Researcher: The target is the nucleoid-associated protein BARBAKC583_1239.

Target sequence: MNDMTNIMKKAKEMQQKMQQIQDEMVNLKVTGTAGGGLVSITLNGQNIISEVKIDPSLIKPEESEILEDLIMAAHNEAKEKISTAMAEKTQNITAGLPIPPGFKLPFS

Starting nanobody: QVQLQESGGGLVQPGGSLRLSCAASGTDLSLNVMGWYRQAPGKERELVASIFRGGKLRYAESVEGRFTISRDNVKNTLYLQMNSLKPEDTAMYYCRDEFAFSWGQGTQVTVSS

Predicted starting complex, target first:
């Protein structure tokens, strides 16, 4: 019985799944909104802000504190959404696959 | 874990008043941005009122002058005082912690003659 051959097959399968996870994460986008839509922030799967939209009604000196609060709220929502989306995709891609001890999944 | 519990909804006649409460745990309301939202049947959830960290308030045009958002930092409770209620104010009302992305379960407000 050749346990080394079976181990190498499992390792290659895991490597292919890791590459699939990374490929899907590059295109993953989520948007967080705040203030009933006055501010929105879009994050991608690398946690980079790819879009910010601010309602013109907030672009005034007297609205600066409200704008700051809404940016924080929109970002926090987007961060929760991207974390959840990444965890779900990782789980779906690796479903039913035994994860070897010490093996680190991307985005985990 | 942030938990929010709305209460104070009910049936009221047009022109009447209700005061909604949102009891919070796991967060300090004085340090957050809080909002009241509502969802009428067949409509999307809409923002009704907000209270910001600096104490500034913001209202939807449809409720300005009739509704008042406030908070009690000792009780860690958010309020919505609703006066001069109209049938179009009928909806499920929710409070939200805008920083923690957390919602309450909702309380029903029904305004009918």
């Amino acid at each position: 019985m050749n346990d080394m051959t079976n181990i190498m097959k499992k390792a290659k399968e895991m490597q292919q799944k890791m590459q699939q996870i990374q490929d899907e994460m590059v295109n993953l986008k989520v948007t967080g909104t705040a203030g009933g839509g006055l501010v929105s922030i879009t994050l991608n799967g690398q946690n980079i802000i790819s879009e910010v939209k601010i309602d013109p009604s907030l672009i005034k000196p007297e609205e600066s504190e409200i704008l700051e609060d809404l940016i924080m709220a929109a970002h926090n929502e987007a961060k929760e959404k991207i974390s959840t989306a990444m965890a779900e995709k990782t789980q779906n891609i690796t479903a039913g696959l035994p994860i070897p001890p010490g093996f680190k999944l991307p985005f985990s | 874990q942030v938990q929010l519990q709305e209460s104070g909804g009910g049936l009221v006649q047009p022109g009447g008043s209700l005061r909604l409460s949102c009891a919070a745990s796991g967060t300090d309301l004085s340090l957050n941005v809080m909002g009241w939202y509502r969802q009428a049947p067949g409509k999307e959830r809409e923002l009704v009122a907000s209270i910001f960290r600096g104490g500034k308030l913001r209202y939807a045009e449809s409720v300005e002058g009739r509704f008042t958002i406030s908070r009690d930092n000792v009780k860690n409770t958010l309020y919505l005082q609703m006066n001069s209620l109209k049938p179009e104010d009928t909806a499920m009302y929710y409070c939200r912690d805008e920083f923690a992305f957390s919602w309450g379960q909702g309380t029903q407000v029904t305004v009918s003659s």

Modeller: All the structures and outcomes here are computational predictions about the binding interface, not measurements.

Researcher: Numbering each chain sequentially, the first variant has V33->T in the nanobody's CDR1 and F99->R in CDR3. How does it fare?

Modeller: Predicted binding is weaker. In the starting design, our template, V33 rests against target D69, while F99 lies on target M72 and A73 and makes a backbone hydrogen bond to N76. The variant has no reliable pose, so its contacts are unknown, but two polar replacements may suit this partly hydrophobic patch poorly.

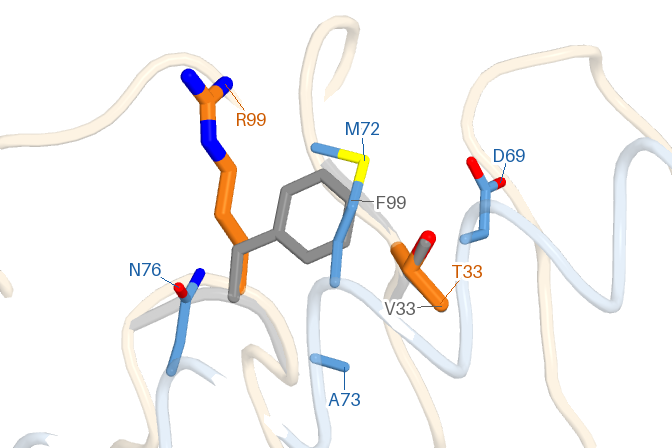
F99->R and V33->T are overlaid on the template's pose near target D69, M72, A73 and N76, with old side chains gray, new ones orange and target residues blue. Each close-up shows one of several predicted models, with close polar atoms joined by dashes; some don't hold up in repeat predictions, and the text doesn't count them.

Researcher: What about F52->L in CDR2 with F99->I?

Modeller: That ranks far lower, and its placement is uncertain. The template's F52 covers target I66, D69 and L70. Both replacements remain hydrophobic, so the size or flatness of one or both rings probably matters too.

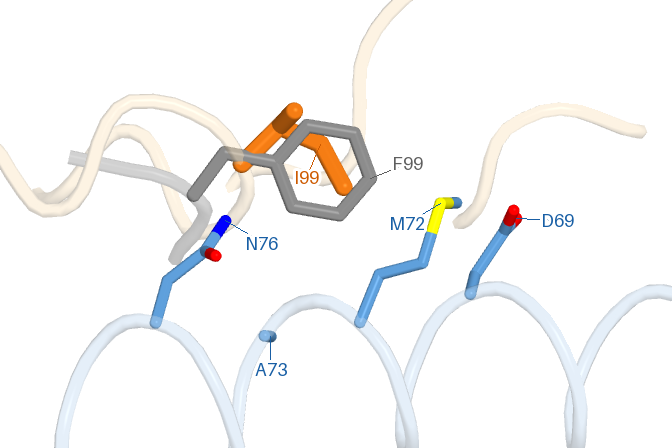
F99->I is shown with target D69, M72, A73 and N76.

Researcher: And V33->I with F99->M?

Modeller: It comes out behind in the prediction. I33 still meets target D69, and M99 still reaches target M72 and A73, but the backbone hydrogen bond to N76 disappears. Flexible methionine may position the loop less well than a ring, though the bulkier I33 could share the blame.

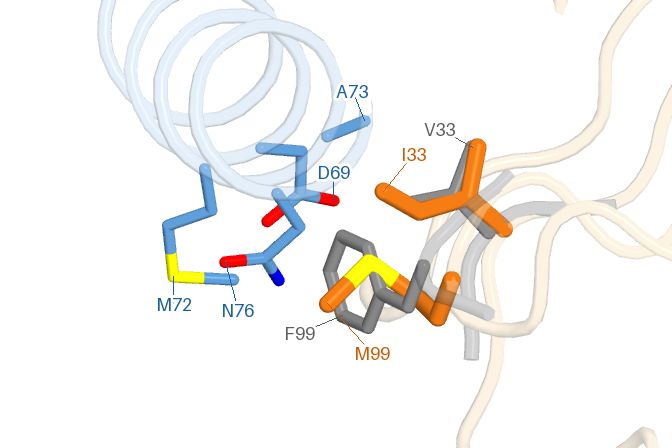
F99->M and V33->I appear beside target D69, M72, A73 and N76.

Researcher: Suppose we pair R53->P in CDR2 with F101->M in CDR3.

Modeller: The pair is computed to be unfavorable, with no dependable pose. R53 grips target D69 through a salt bridge and a backbone hydrogen bond, and also touches M72. Proline has neither the charge nor a backbone NH, a plausible cost. F101 lies against target E77 and E80, and the effect of replacing it cannot be separated out.

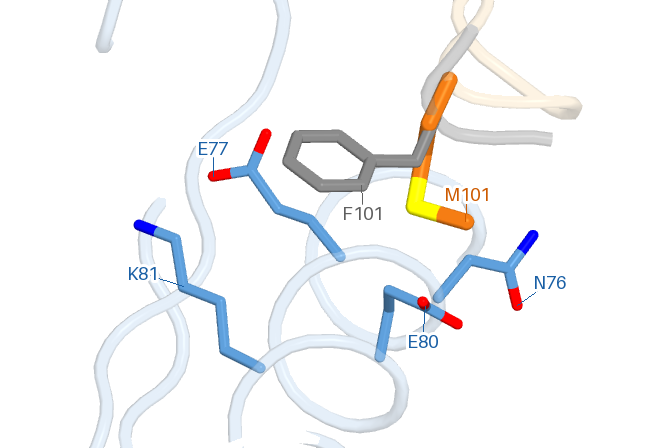
F101->M is drawn with target N76, E77, E80 and K81.

Researcher: How does K56->M in CDR2 do alongside F99->Y?

Modeller: It ranks lower. K56 hydrogen-bonds to the backbone of target E62 and leans on I66. Methionine keeps a long chain but cannot donate that bond, while tyrosine adds a hydroxyl to a ring sitting on hydrophobic residues. Either could hurt, and the pose is too uncertain to say which.

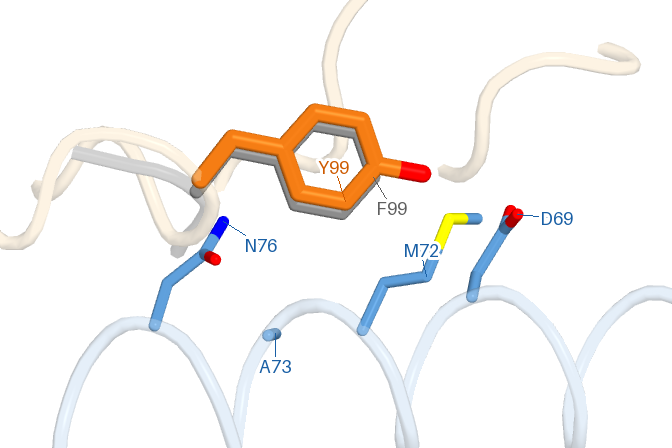
Target D69, M72, A73 and N76 accompany F99->Y.

Researcher: What happens with K56->F plus E98->M in CDR3?

Modeller: Predicted binding is much weaker, and no clear arrangement emerges. E98 only grazes target A73, so it has little direct contact to lose. Removing lysine's charge and hydrogen bond beside an acidic stretch of the target may cost more, although E98 could have a role in shaping its loop.

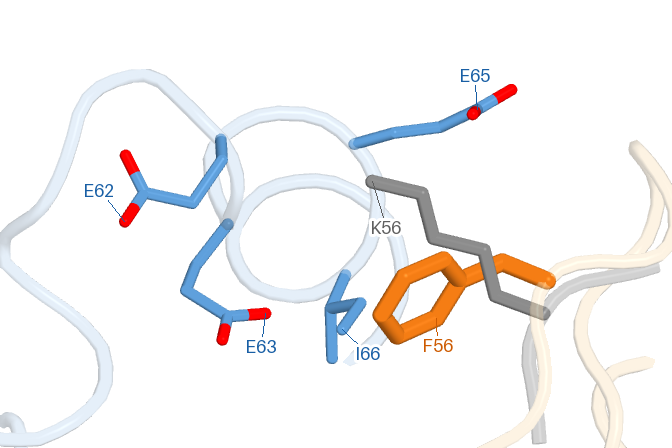
K56->F is shown near target E62, E63, E65 and I66.

Researcher: And V33->P together with R53->N?

Modeller: This variant falls behind in the prediction, without a trustworthy pose. Both original residues contact target D69. Asparagine is too short and lacks the charge to reproduce arginine's salt bridge, and proline may disturb the backbone at 33.

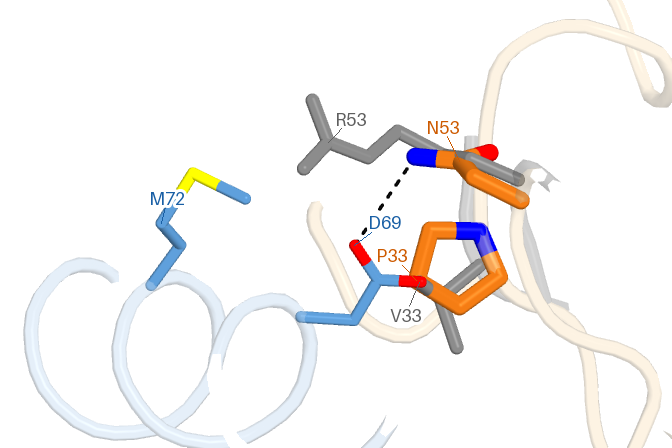
R53->N and V33->P are drawn with target D69 and M72.

Researcher: What does R58->S in CDR2 do with E98->L?

Modeller: The combination is computed to be strongly unfavorable. R58 forms a salt bridge with target E63, hydrogen-bonds to S57 and touches L38. Little serine is unlikely to span that distance. Still, the variant cannot be placed reliably, and E98 changes too, so the cause stays open.

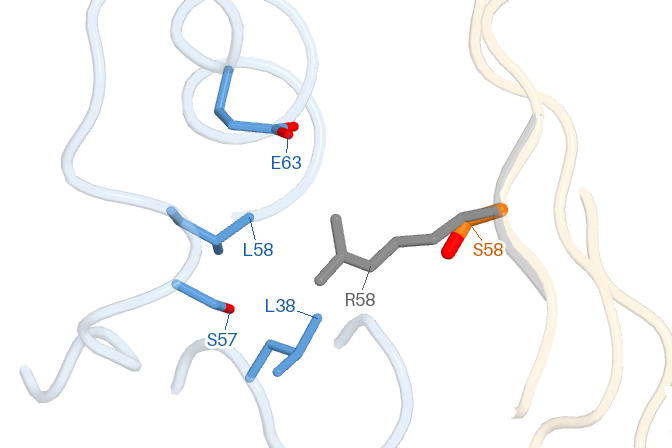
R58->S is superimposed on the template's pose beside target L38, S57, L58 and E63.

Researcher: How about F52->W and F99->H?

Modeller: They rank far lower. Both positions stay aromatic, but tryptophan may crowd the spot over target I66 and L70, and histidine offers target M72 and A73 a smaller, more polar ring. With the pose unresolved, I can only infer that keeping rings is not enough.

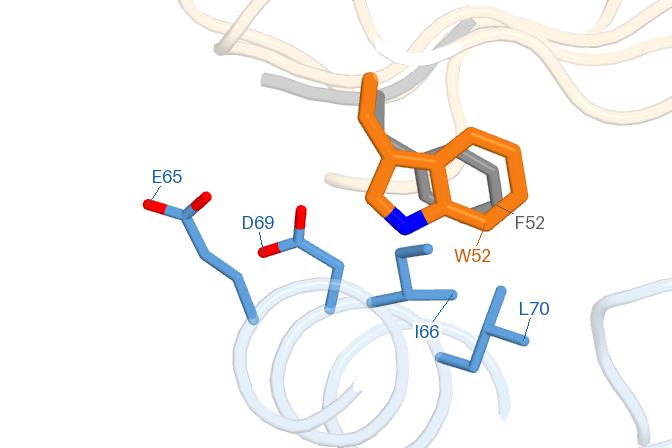
F52->W appears with target E65, I66, D69 and L70.

Researcher: And F52->R combined with R58->M?

Modeller: Predicted binding is far weaker, with no settled pose. The swaps put a charge where phenylalanine covers target I66 and L70, and remove the one that pairs with target E63. Net charge is unchanged, suggesting that where a charge sits matters.

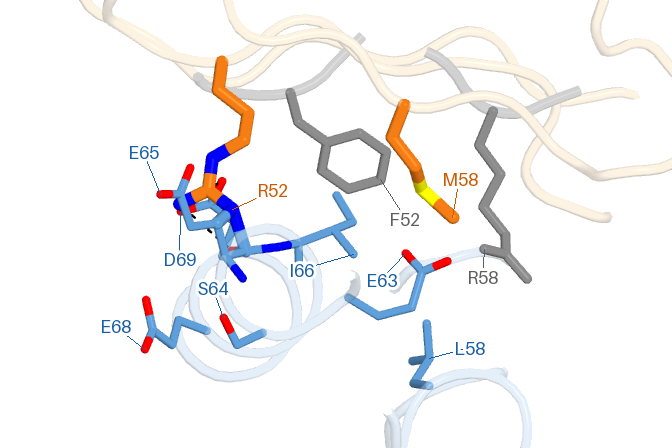
F52->R and R58->M are shown among target L58, E63, S64, E65, I66, E68 and D69.

Researcher: What of R58->W with R96->K in CDR3?

Modeller: That comes out behind in the prediction. Tryptophan cannot replace the salt bridge to target E63. R96 pairs with target E77, and lysine keeps the charge but has less reach and fewer hydrogen-bond donors. Whether that bridge survives is unknown, since the placement is unreliable.

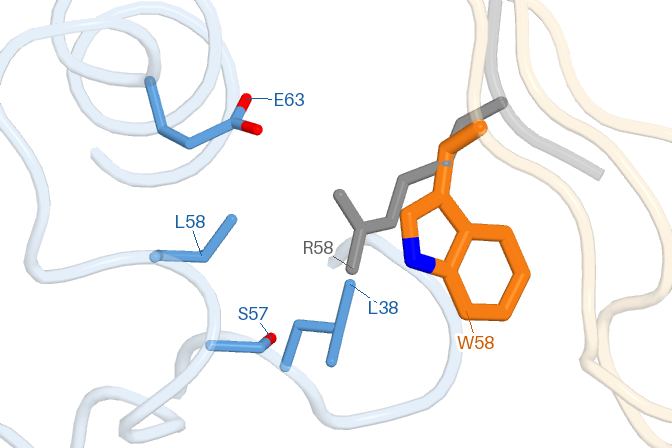
R58->W is drawn beside target L38, S57, L58 and E63.

Researcher: How do D28->T in CDR1 and G54->S in CDR2 fare?

Modeller: Predicted binding is stronger, and this variant becomes the template. Neither original residue holds a steady contact, nor does T28, while S54 just brushes target E65. The contacts explain little. Removing a negative charge may help against an acidic surface, or serine may steady CDR2, but neither swap is isolated.

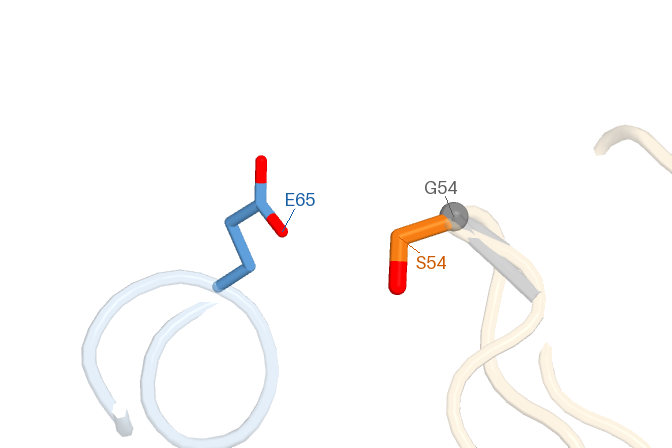
G54->S is shown with target E65.

Researcher: On that template, what about N32->S in CDR1 with F101->G?

Modeller: It ranks higher, so both swaps join the template. Position 32 has no lasting target contact before or after, and glycine gives up F101's contacts with target E77 and E80. No new contact at either position accounts for the gain. Perhaps a hydrophobic ring is a poor partner for two glutamates, or glycine lets CDR3 settle better, but S32 may contribute as well.

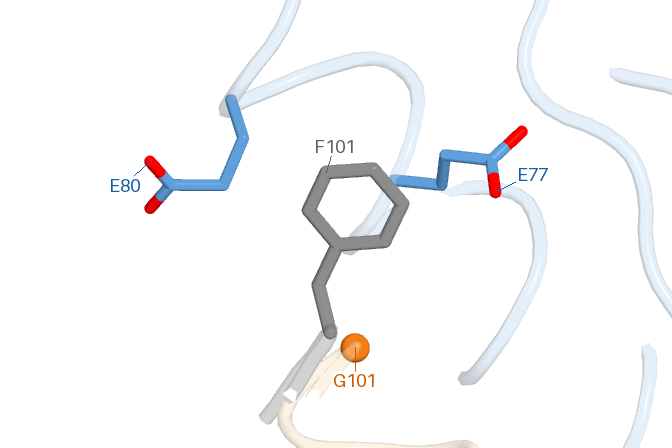
F101->G appears beside target E77 and E80.

Researcher: Next, F52->V with F99->I?

Modeller: The pair is computed to be highly unfavorable. V52 keeps target I66 and D69 but no longer reaches L70. I99 keeps target M72 and A73, losing the backbone bond to N76 and a contact with D69 that F99 makes in this template.

Elsewhere, the nanobody's Y37 gains packing and a hydrogen bond at target G36 as framework L47 loses its contact there, and the nanobody's S54 bonds to target E65. These additions apparently do not make up for the missing rings.

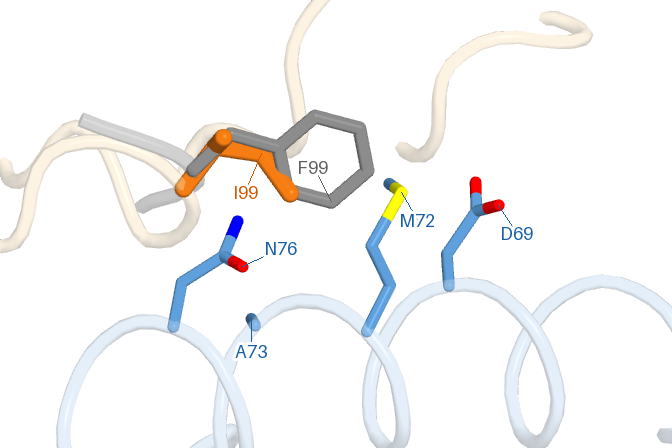
F99->I is drawn against target D69, M72, A73 and N76.

Researcher: And R53->K with F99->E?

Modeller: Predicted binding is much weaker, and the pose is undetermined. Lysine could in principle still pair with target D69, though with different geometry. Glutamate replaces a hydrophobic ring with a negative charge near that same aspartate, so repulsion is a plausible contributor.

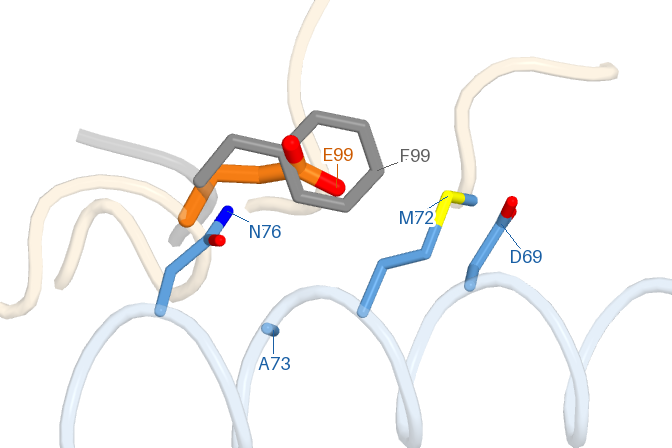
F99->E is shown with target D69, M72, A73 and N76.

Researcher: What happens with V33->Q and R58->G?

Modeller: The variant lands far behind in the prediction. Q33 retains the contact with target D69. In this template R58 bridges to target E63 and rests on I66, whereas glycine holds no stable contact. The nanobody's L47 also slips off target G36. Losing arginine looks the likelier cause, consistent with the other swaps at 58, though Q33 is not cleared.

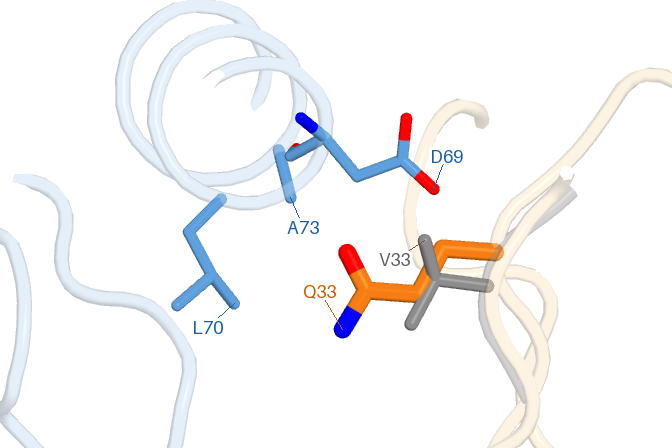
V33->Q appears near target D69, L70 and A73.

Researcher: How about K56->W with F99->K?

Modeller: It ranks much lower, with no convincing pose. Besides contacting target E62 and I66, K56 now forms a salt bridge with E65, which tryptophan cannot make. Lysine at 99 might be attracted to target D69, but it lacks a flat face to lay over M72 and A73.

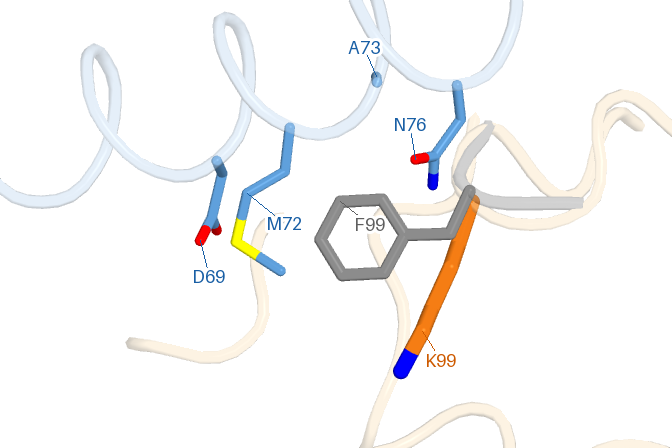
F99->K is laid onto the template's pose with target D69, M72, A73 and N76.

Researcher: Which design is best overall?

Modeller: The template carrying D28->T, N32->S, G54->S and F101->G. Its predicted binding is far stronger than the starting design's, with moderate confidence in the interface.

Final nanobody: QVQLQESGGGLVQPGGSLRLSCAASGTTLSLSVMGWYRQAPGKERELVASIFRSGKLRYAESVEGRFTISRDNVKNTLYLQMNSLKPEDTAMYYCRDEFAGSWGQGTQVTVSS

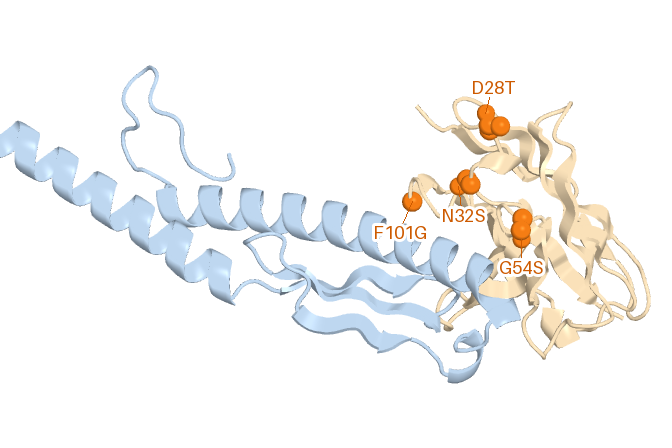
The whole final complex shows the target in pale blue and the nanobody in pale orange, with side chains that differ from the start as orange spheres.

Researcher: So what does this target want from a binder?

Modeller: The predictions favor phenylalanines on the hydrophobic parts of a largely helical surface, with positive charges facing the surrounding acids. The nanobody's F52 covers target I66, D69 and L70, and its F99 covers target D69, M72 and A73, with a backbone bond to N76. Its R53, K56, R58 and R96 pair with target D69, E65, E63 and E77, respectively. Compact V33 meets target D69, and hydrophobic L47 lies on the target's G35 and G36 loop.

The predicted gains come with small, uncharged residues at the nanobody's peripheral positions 28, 32, 54 and 101. The predictions disfavor replacing either central phenylalanine, even with another ring, or stripping the positive charges from CDR2. Because every swap comes in a pair, these preferences are inferred from the overall pattern.